Fitting an antibody Fv to a Nitrosopumilus DUF3426 protein

A phenylalanine on one of the target's loops sits cupped by the heavy chain of the starting antibody, beside a stretch of strands rich in aromatic side chains. The target is a DUF3426 domain-containing protein from Nitrosopumilus sp., possibly just one domain of it. Every structure and outcome here comes from computer prediction, with nothing measured at the bench.

Target sequence: MISASILPAAYAVESLDRLQVTSPRLADFRGNTVSENVIVNQLVVITANITNNQDISQDFVYIVQIKDSQNIIQYLNFFKAEVTPTKTFSPGVSWTPNISGKFVVEIYVWESFENPEPLSEFLTLNMTAS

Starting Fv: VH: EVKLEESGGGLVQPGGSMKLSCAASGFNMSMFEMDWVRQSPEKGLEWVAEILSGDGEPAIHYAESVKGRFTVSRDDSKSSVYLQMNSLRAEDTGIYYCSGINFEYWGQGTLVTVSA VL: QVVLTQSPGIMSASPGEKVTITCSASSSVLFMYWFQQKPGTSPKLWIYSTSFLHSGVPARFRGSGSGTSYSLTISRMEAEDAATYYCQQKYSYPLTFGGGTKLEIK

Here is the predicted structure of the unmutated complex.
Amino acid sequence: MISASILPAAYAVESLDRLQVTSPRLADFRGNTVSENVIVNQLVVITANITNNQDISQDFVYIVQIKDSQNIIQYLNFFKAEVTPTKTFSPGVSWTPNISGKFVVEIYVWESFENPEPLSEFLTLNMTAS
Amino acid sequence: EVKLEESGGGLVQPGGSMKLSCAASGFNMSMFEMDWVRQSPEKGLEWVAEILSGDGEPAIHYAESVKGRFTVSRDDSKSSVYLQMNSLRAEDTGIYYCSGINFEYWGQGTLVTVSA
Amino acid sequence: QVVLTQSPGIMSASPGEKVTITCSASSSVLFMYWFQQKPGTSPKLWIYSTSFLHSGVPARFRGSGSGTSYSLTISRMEAEDAATYYCQQKYSYPLTFGGGTKLEIK
């Protein structure tokens, strides 16, 4: 039986297990969940709950990409943050749709732009602007 | 309607202290990072500080020129952000803006003049 | 820190002219942000994530670039476009702005 050195790095949570990303949703400025049917020229917030499953703080980038029905990107923005051990953080980015139509909202949570390891599976939402 | 209103600016001598406030309304400030940006004729726009949202101790970042002298804080229950400025220097003179929601909204600014 | 160098510092354009303002970063920044400011007012977000127009921005504006080289283009200058334009990077702390480009109407 080897006396294993304590292996904090070897016991490090795999990148996809570091954060739990739940409740992807559209919201208003007050943080109230709104339906997937939104109004052109009316701002919507794209948010999710991000829980740190680790004993250490985790830097991340919250990335939102929105594609129309022709798969053309209509929105791309991001938010850099840090979530402390075991805490939940609900980042938001805002978009004011300027065209009507159906959209797919994609949410990515990466470690950084320099090291784009996904910290969760990406999430999607549907949105219809009219 | 989203509004940001800065206050607390004025005339101060070098080495003095001043606290700026930013009152936010029309949105849930706890969901968003908040920033201080200053502007002078010599330097144009200069980012000063950012305070992130989150449970617990929010992450804070400062421009190198103000580290150790300025302290940003937030009170989400009062929808307010603060900038405590200590050891003020002439080069800190400028209009100080509060900005939020990924720099989409800005206040009208408050003038800080540091002059002997 | 990432230094943003805007060019030109000041320029004039006649109505209908194409205008191009550049922003060069000292290291790669992935995205660029642009702000418009008129005298006596606060900056307004104009272009975000390099190429996306903020709500209410006229379609004659265009953002482009990658890596260290970014630009704001006006396809046909209008009098209301006279303003100072600032670029910003949010890629790495500290966040930084360019020195500004003052665009005047002839």

That loop phenylalanine is F29. Target residues carry no prefix, while the binder's take H: for the heavy chain or L: for the light chain, numbered sequentially along each. Every mutant is built on and compared with the reference, the best design so far.

H:S53, in CDR-H2, rests against F89. Is the H:S53L mutant predicted to bind more or less avidly than the starting design? More avidly, and it becomes the reference. The leucine keeps F89 and reaches F79 and P91, while H:M31 gains a backbone hydrogen bond with G92. H:E33 and H:L52 give up their packing against F79. A greasy side chain probably suits this patch of rings better than a small hydroxyl does.

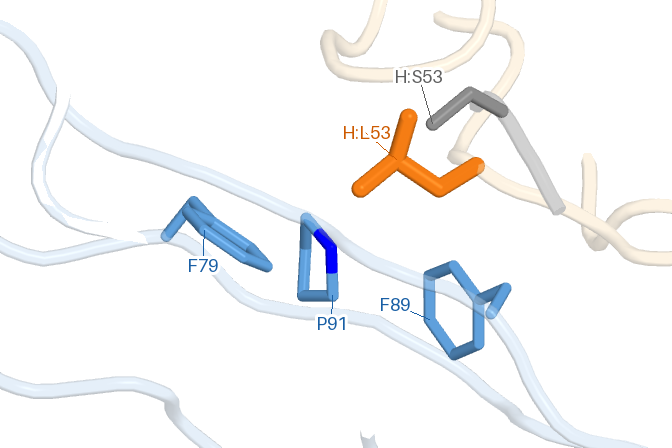
H:S53L beside F79, F89 and P91, with the old side chain gray, the new one orange and target residues blue. Throughout, dashed lines are the polar contacts of just the one model drawn; the text follows the consensus of the predictions, so the two can differ.

H:M29, in CDR-H1, has no lasting contact with the target. Should H:M29I be avoided? Not necessarily; the prediction is neutral, and the reference stays. Isoleucine makes no steady contact either, so the interface probably has little way to register the swap.

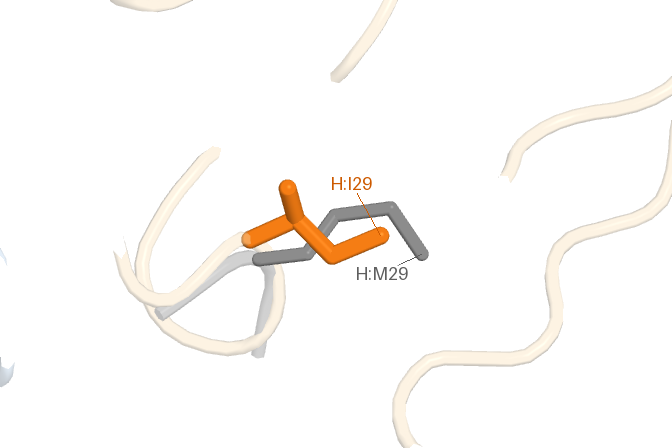
H:M29I, with no target residue near enough to be drawn.

L:L30, in CDR-L1, leans on F113. Weaker or stronger: the binder with L:L30M? Neither, in the prediction, so leucine stays. Methionine meets the same ring, which suggests that either flexible hydrophobic side chain can cover it.

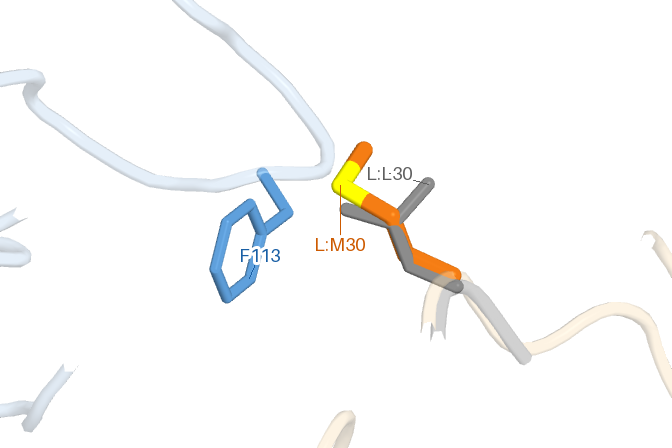
L:L30M next to F113.

H:F32, in CDR-H1, nestles against F29, V45 and G92. Suppose someone swaps in H:F32L. Is that an upgrade for predicted binding? No, a large downgrade, and the swap is dropped. Leucine holds none of those contacts. The bond from H:M31 to G92 goes too, and H:L53 leaves F89 and P91. Being hydrophobic is apparently not enough here: the broad ring seems to fill the space over the glycine and help seat the neighboring residues.

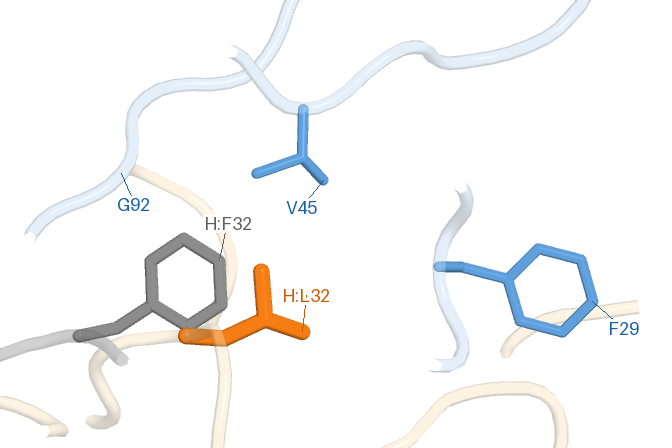
H:F32L with F29, V45 and G92.

H:L52, in CDR-H2, lies against K80 and A81. True or false: H:L52F costs the binder some of its predicted binding. False; it gains, and this mutant is the new reference. The phenylalanine keeps A81 and spreads across F79, F89 and P91, although H:L53 loses P91 and the loop lets go of K87 and E82. A large ring probably buries this nonpolar patch more fully than leucine can.

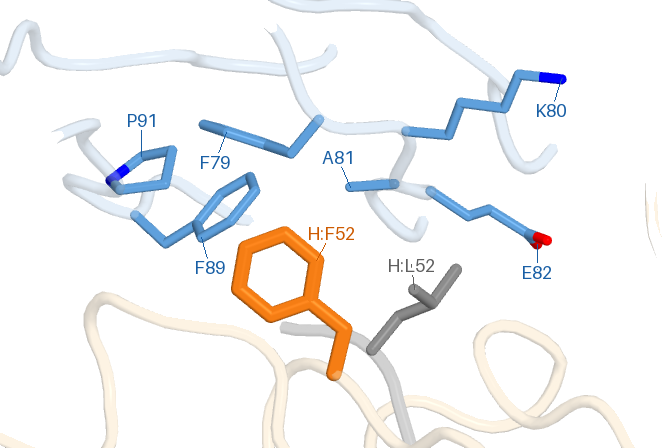
H:L52F among F79, K80, A81, E82, F89 and P91.

L:L95, in CDR-L3, makes no steady contact with the target. Does the model have L:L95Y binding more or less avidly than the reference? About equally, so it is not kept. The tyrosine only grazes K80, and L:K90 comes to rest on F78. The extra bulk seems to find little surface to cover.

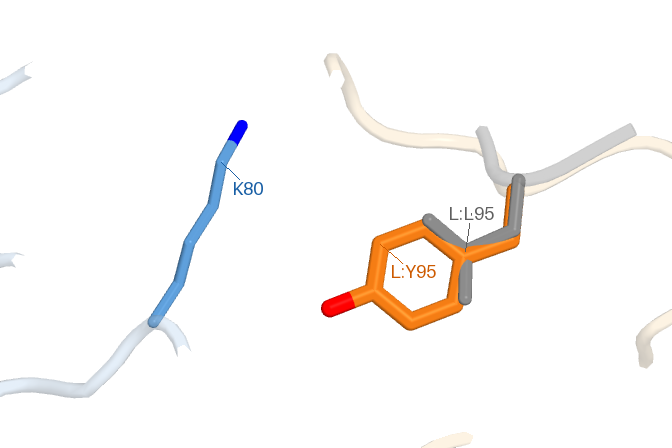
L:L95Y near K80.

H:L53 now sits on F89, while H:P58, farther along CDR-H2, has no regular partner. Should the pair H:L53P and H:P58S be avoided? Yes, predicted binding drops sharply, and the reference stands. The new proline still meets F89 and the serine brushes S57, E82 and T84 of the target, but H:F52 loses P91. Proline restricts the backbone, so moving one within the loop may reshape it unfavorably. This mutant alone cannot assign the loss to either swap.

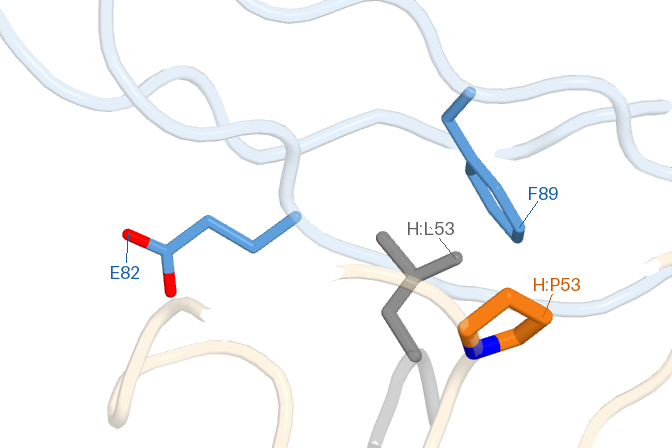
H:L53P with E82 and F89.

H:E57, also in CDR-H2, just skims T84. Weaker or stronger: the binder with H:E57S? Neither, by prediction, and glutamate is retained. Serine settles against T84, and H:D55 forms a hydrogen bond to the same threonine. Such polar contacts at an edge may be worth little more than the contacts with water that they replace.

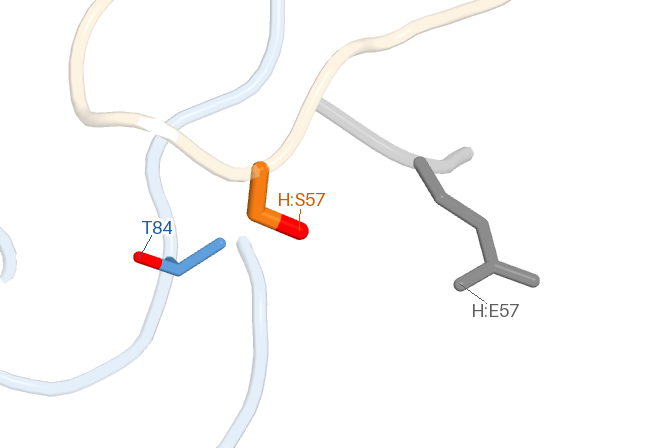
H:E57S beside T84, with the old binder laid onto the new pose.

H:E104, in CDR-H3, hydrogen-bonds to S94, and L:S92, in CDR-L3, is in faint contact with K80. Suppose H:E104Y and L:S92A go in together. Is that an upgrade? No, the prediction is a steep downgrade, and both are set aside. The tyrosine touches L43 and S94 and bonds to the S94 backbone, while the alanine still only skims K80. Elsewhere, H:F32 loses F29 and G92, and H:N102 trades its bond to N77 for one to the S94 backbone. The bulky ring may push the heavy chain off established contacts, though the two swaps are not tested apart.

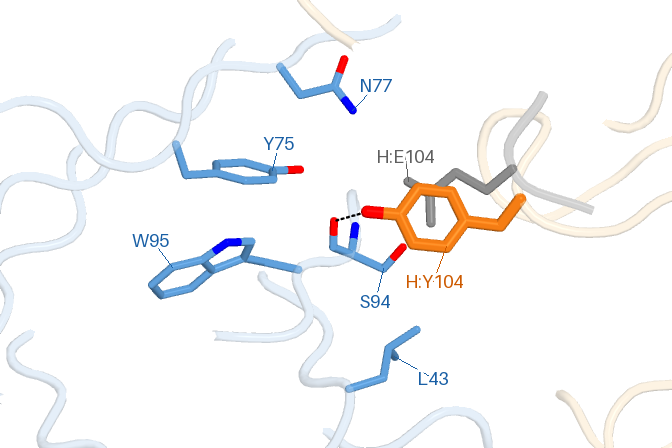
H:E104Y with L43, Y75, N77, S94 and W95.

H:A59, in CDR-H2, lightly touches E82, and L:F31, in CDR-L1, lies across L76, F78 and F113. True or false: H:A59E with L:F31Y costs predicted binding. True, a great deal is lost, and neither swap is kept. The glutamate bonds to the E82 backbone but puts its negative charge near the target's D59 and E82. The tyrosine keeps L76 and F78 but loses F113. H:F32 also parts from F29, H:F52 from P91 and H:N102 from N77. Charge repulsion, a hydroxyl in a greasy spot, or both could be responsible.

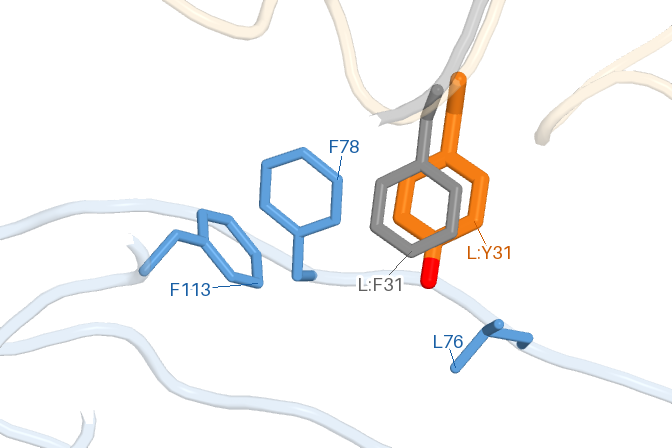
L:F31Y with L76, F78 and F113.

H:G26, in CDR-H1, is only just within reach of F29 and R30. Is H:G26D expected to bind more or less avidly than the reference? About equally, so glycine stays. The aspartate does form a salt bridge with R30. A charge pair at the rim probably gains little, since water already accommodates both partners well.

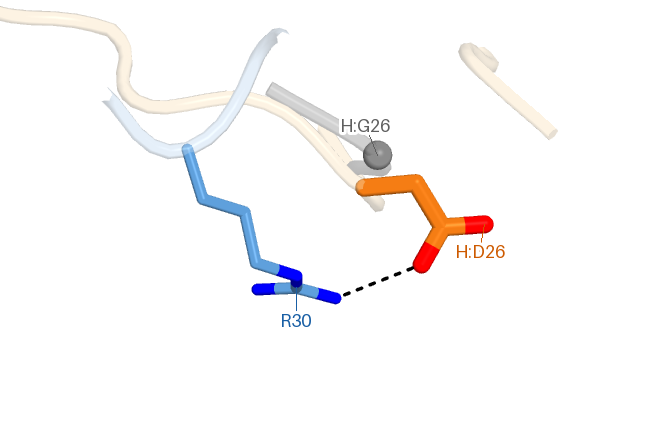
H:G26D next to R30.

In CDR-L2, L:S49 hydrogen-bonds to the backbone of L76, and L:S55 grazes T96. Should L:S49R with L:S55L be avoided? Yes, predicted binding falls a long way, and the reference is unchanged. The model cannot place this mutant on the target with confidence, so there are no new contacts to explain the result. Arginine may be too long for a site so close to the target's backbone, but that is a guess, and the leucine could contribute.

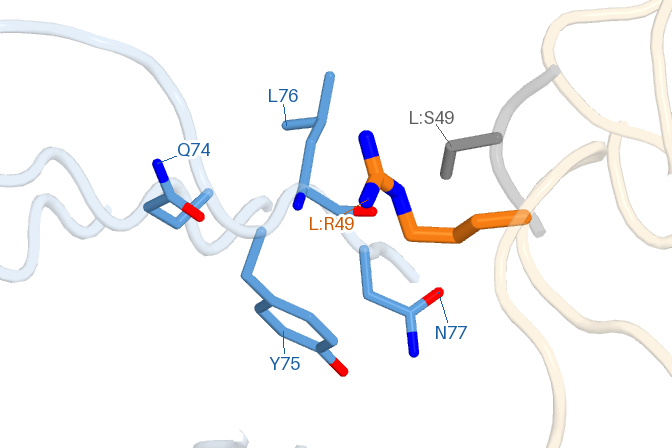
L:S49R with Q74, Y75, L76 and N77.

H:E33, in CDR-H1, makes only glancing contact with F79, and H:P58 still has no steady partner. Weaker or stronger: the binder with H:E33L and H:P58S? Stronger, in the prediction, and both swaps pass into the reference. The leucine presses on F79, and the serine and H:F52 both meet V83. The backbone of H:E57 now forms hydrogen bonds with T84. Leucine plausibly suits the aromatic neighbor better than a charge does, and losing the proline may let CDR-H2 line up with the target's backbone. Neither swap earns the credit alone. Still, H:P58S is clearly acceptable here, which points to H:L53P, or its pairing with the serine, as the cause of the earlier drop.

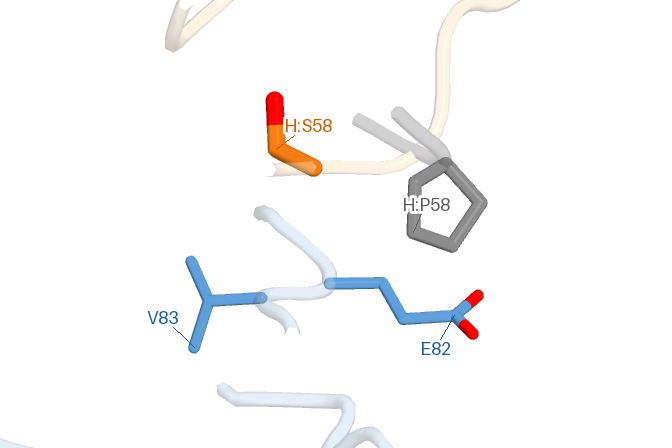
H:P58S beside E82 and V83, with the old binder laid onto the new pose.

H:S58 now rests against V83. Suppose someone swaps in H:S58V. Is that an upgrade for predicted binding? No, a downgrade, so serine remains. Valine makes no steady contact, H:F52 loses V83 and P91, and H:L53 loses F89. Small gains by the light chain at T96 and F78 do not compensate. The branched side chain may disfavor the loop shape that serine allows, despite the hydrophobic neighbor.

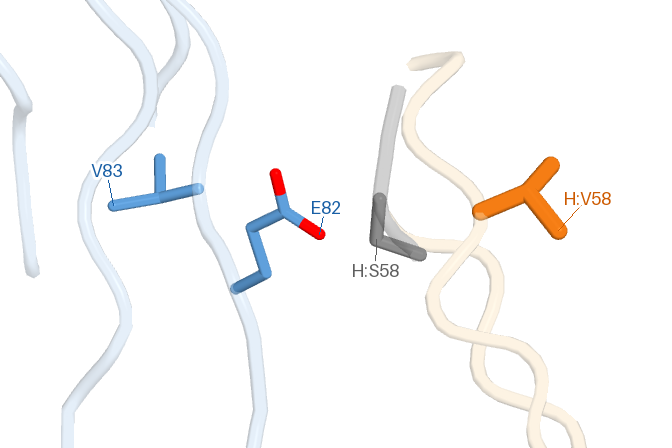
H:S58V near E82 and V83.

The best design overall carries H:E33L, H:L52F, H:S53L and H:P58S, with the light chain unchanged. It is predicted to bind far better than the starting design, and its modelled interface is confident.

Final Fv: VH: EVKLEESGGGLVQPGGSMKLSCAASGFNMSMFLMDWVRQSPEKGLEWVAEIFLGDGESAIHYAESVKGRFTVSRDDSKSSVYLQMNSLRAEDTGIYYCSGINFEYWGQGTLVTVSA VL: QVVLTQSPGIMSASPGEKVTITCSASSSVLFMYWFQQKPGTSPKLWIYSTSFLHSGVPARFRGSGSGTSYSLTISRMEAEDAATYYCQQKYSYPLTFGGGTKLEIK

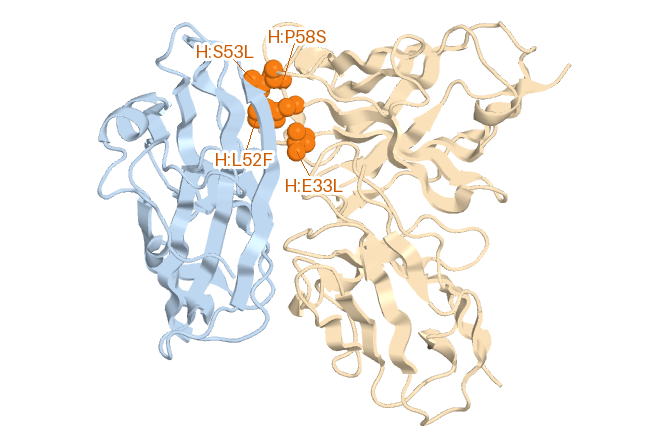
The whole final complex, with the target pale blue, the binder pale orange and the side chains that differ from the start as orange spheres.

The predictions favor a binder that covers the target's exposed rings. The patch formed by F79, A81, V83, F89 and P91 takes a phenylalanine at H:52 and a leucine at H:53, with another leucine at H:33 in the best design. H:32 needs its ring against F29, V45 and G92, and H:V2, H:F27, H:I101 and H:Y105 complete the cradle around F29. Serine is preferred to valine at H:58, where CDR-H2 runs alongside E82 to T84 and makes backbone hydrogen bonds.

On the light-chain side, the favored design keeps L:F31 over L76, F78 and F113, L:F52 along I73 to L76, and L:Y91 against F113 and E114. It also keeps the hydrogen bonds from L:S49 to the L76 backbone, from L:Y33 and H:N102 to N77, and from H:E104 to S94. The single swaps at H:26, H:29, H:57, L:30 and L:95 make little predicted difference, even when they add a salt bridge or a hydrogen bond.

The predictions argue most directly against leucine at H:32 and valine at H:58. On the less certain evidence of paired swaps, they also discourage proline at H:53, an acid at H:59 facing E82, tyrosine at L:31, and bulky replacements at H:104, L:49 and L:55.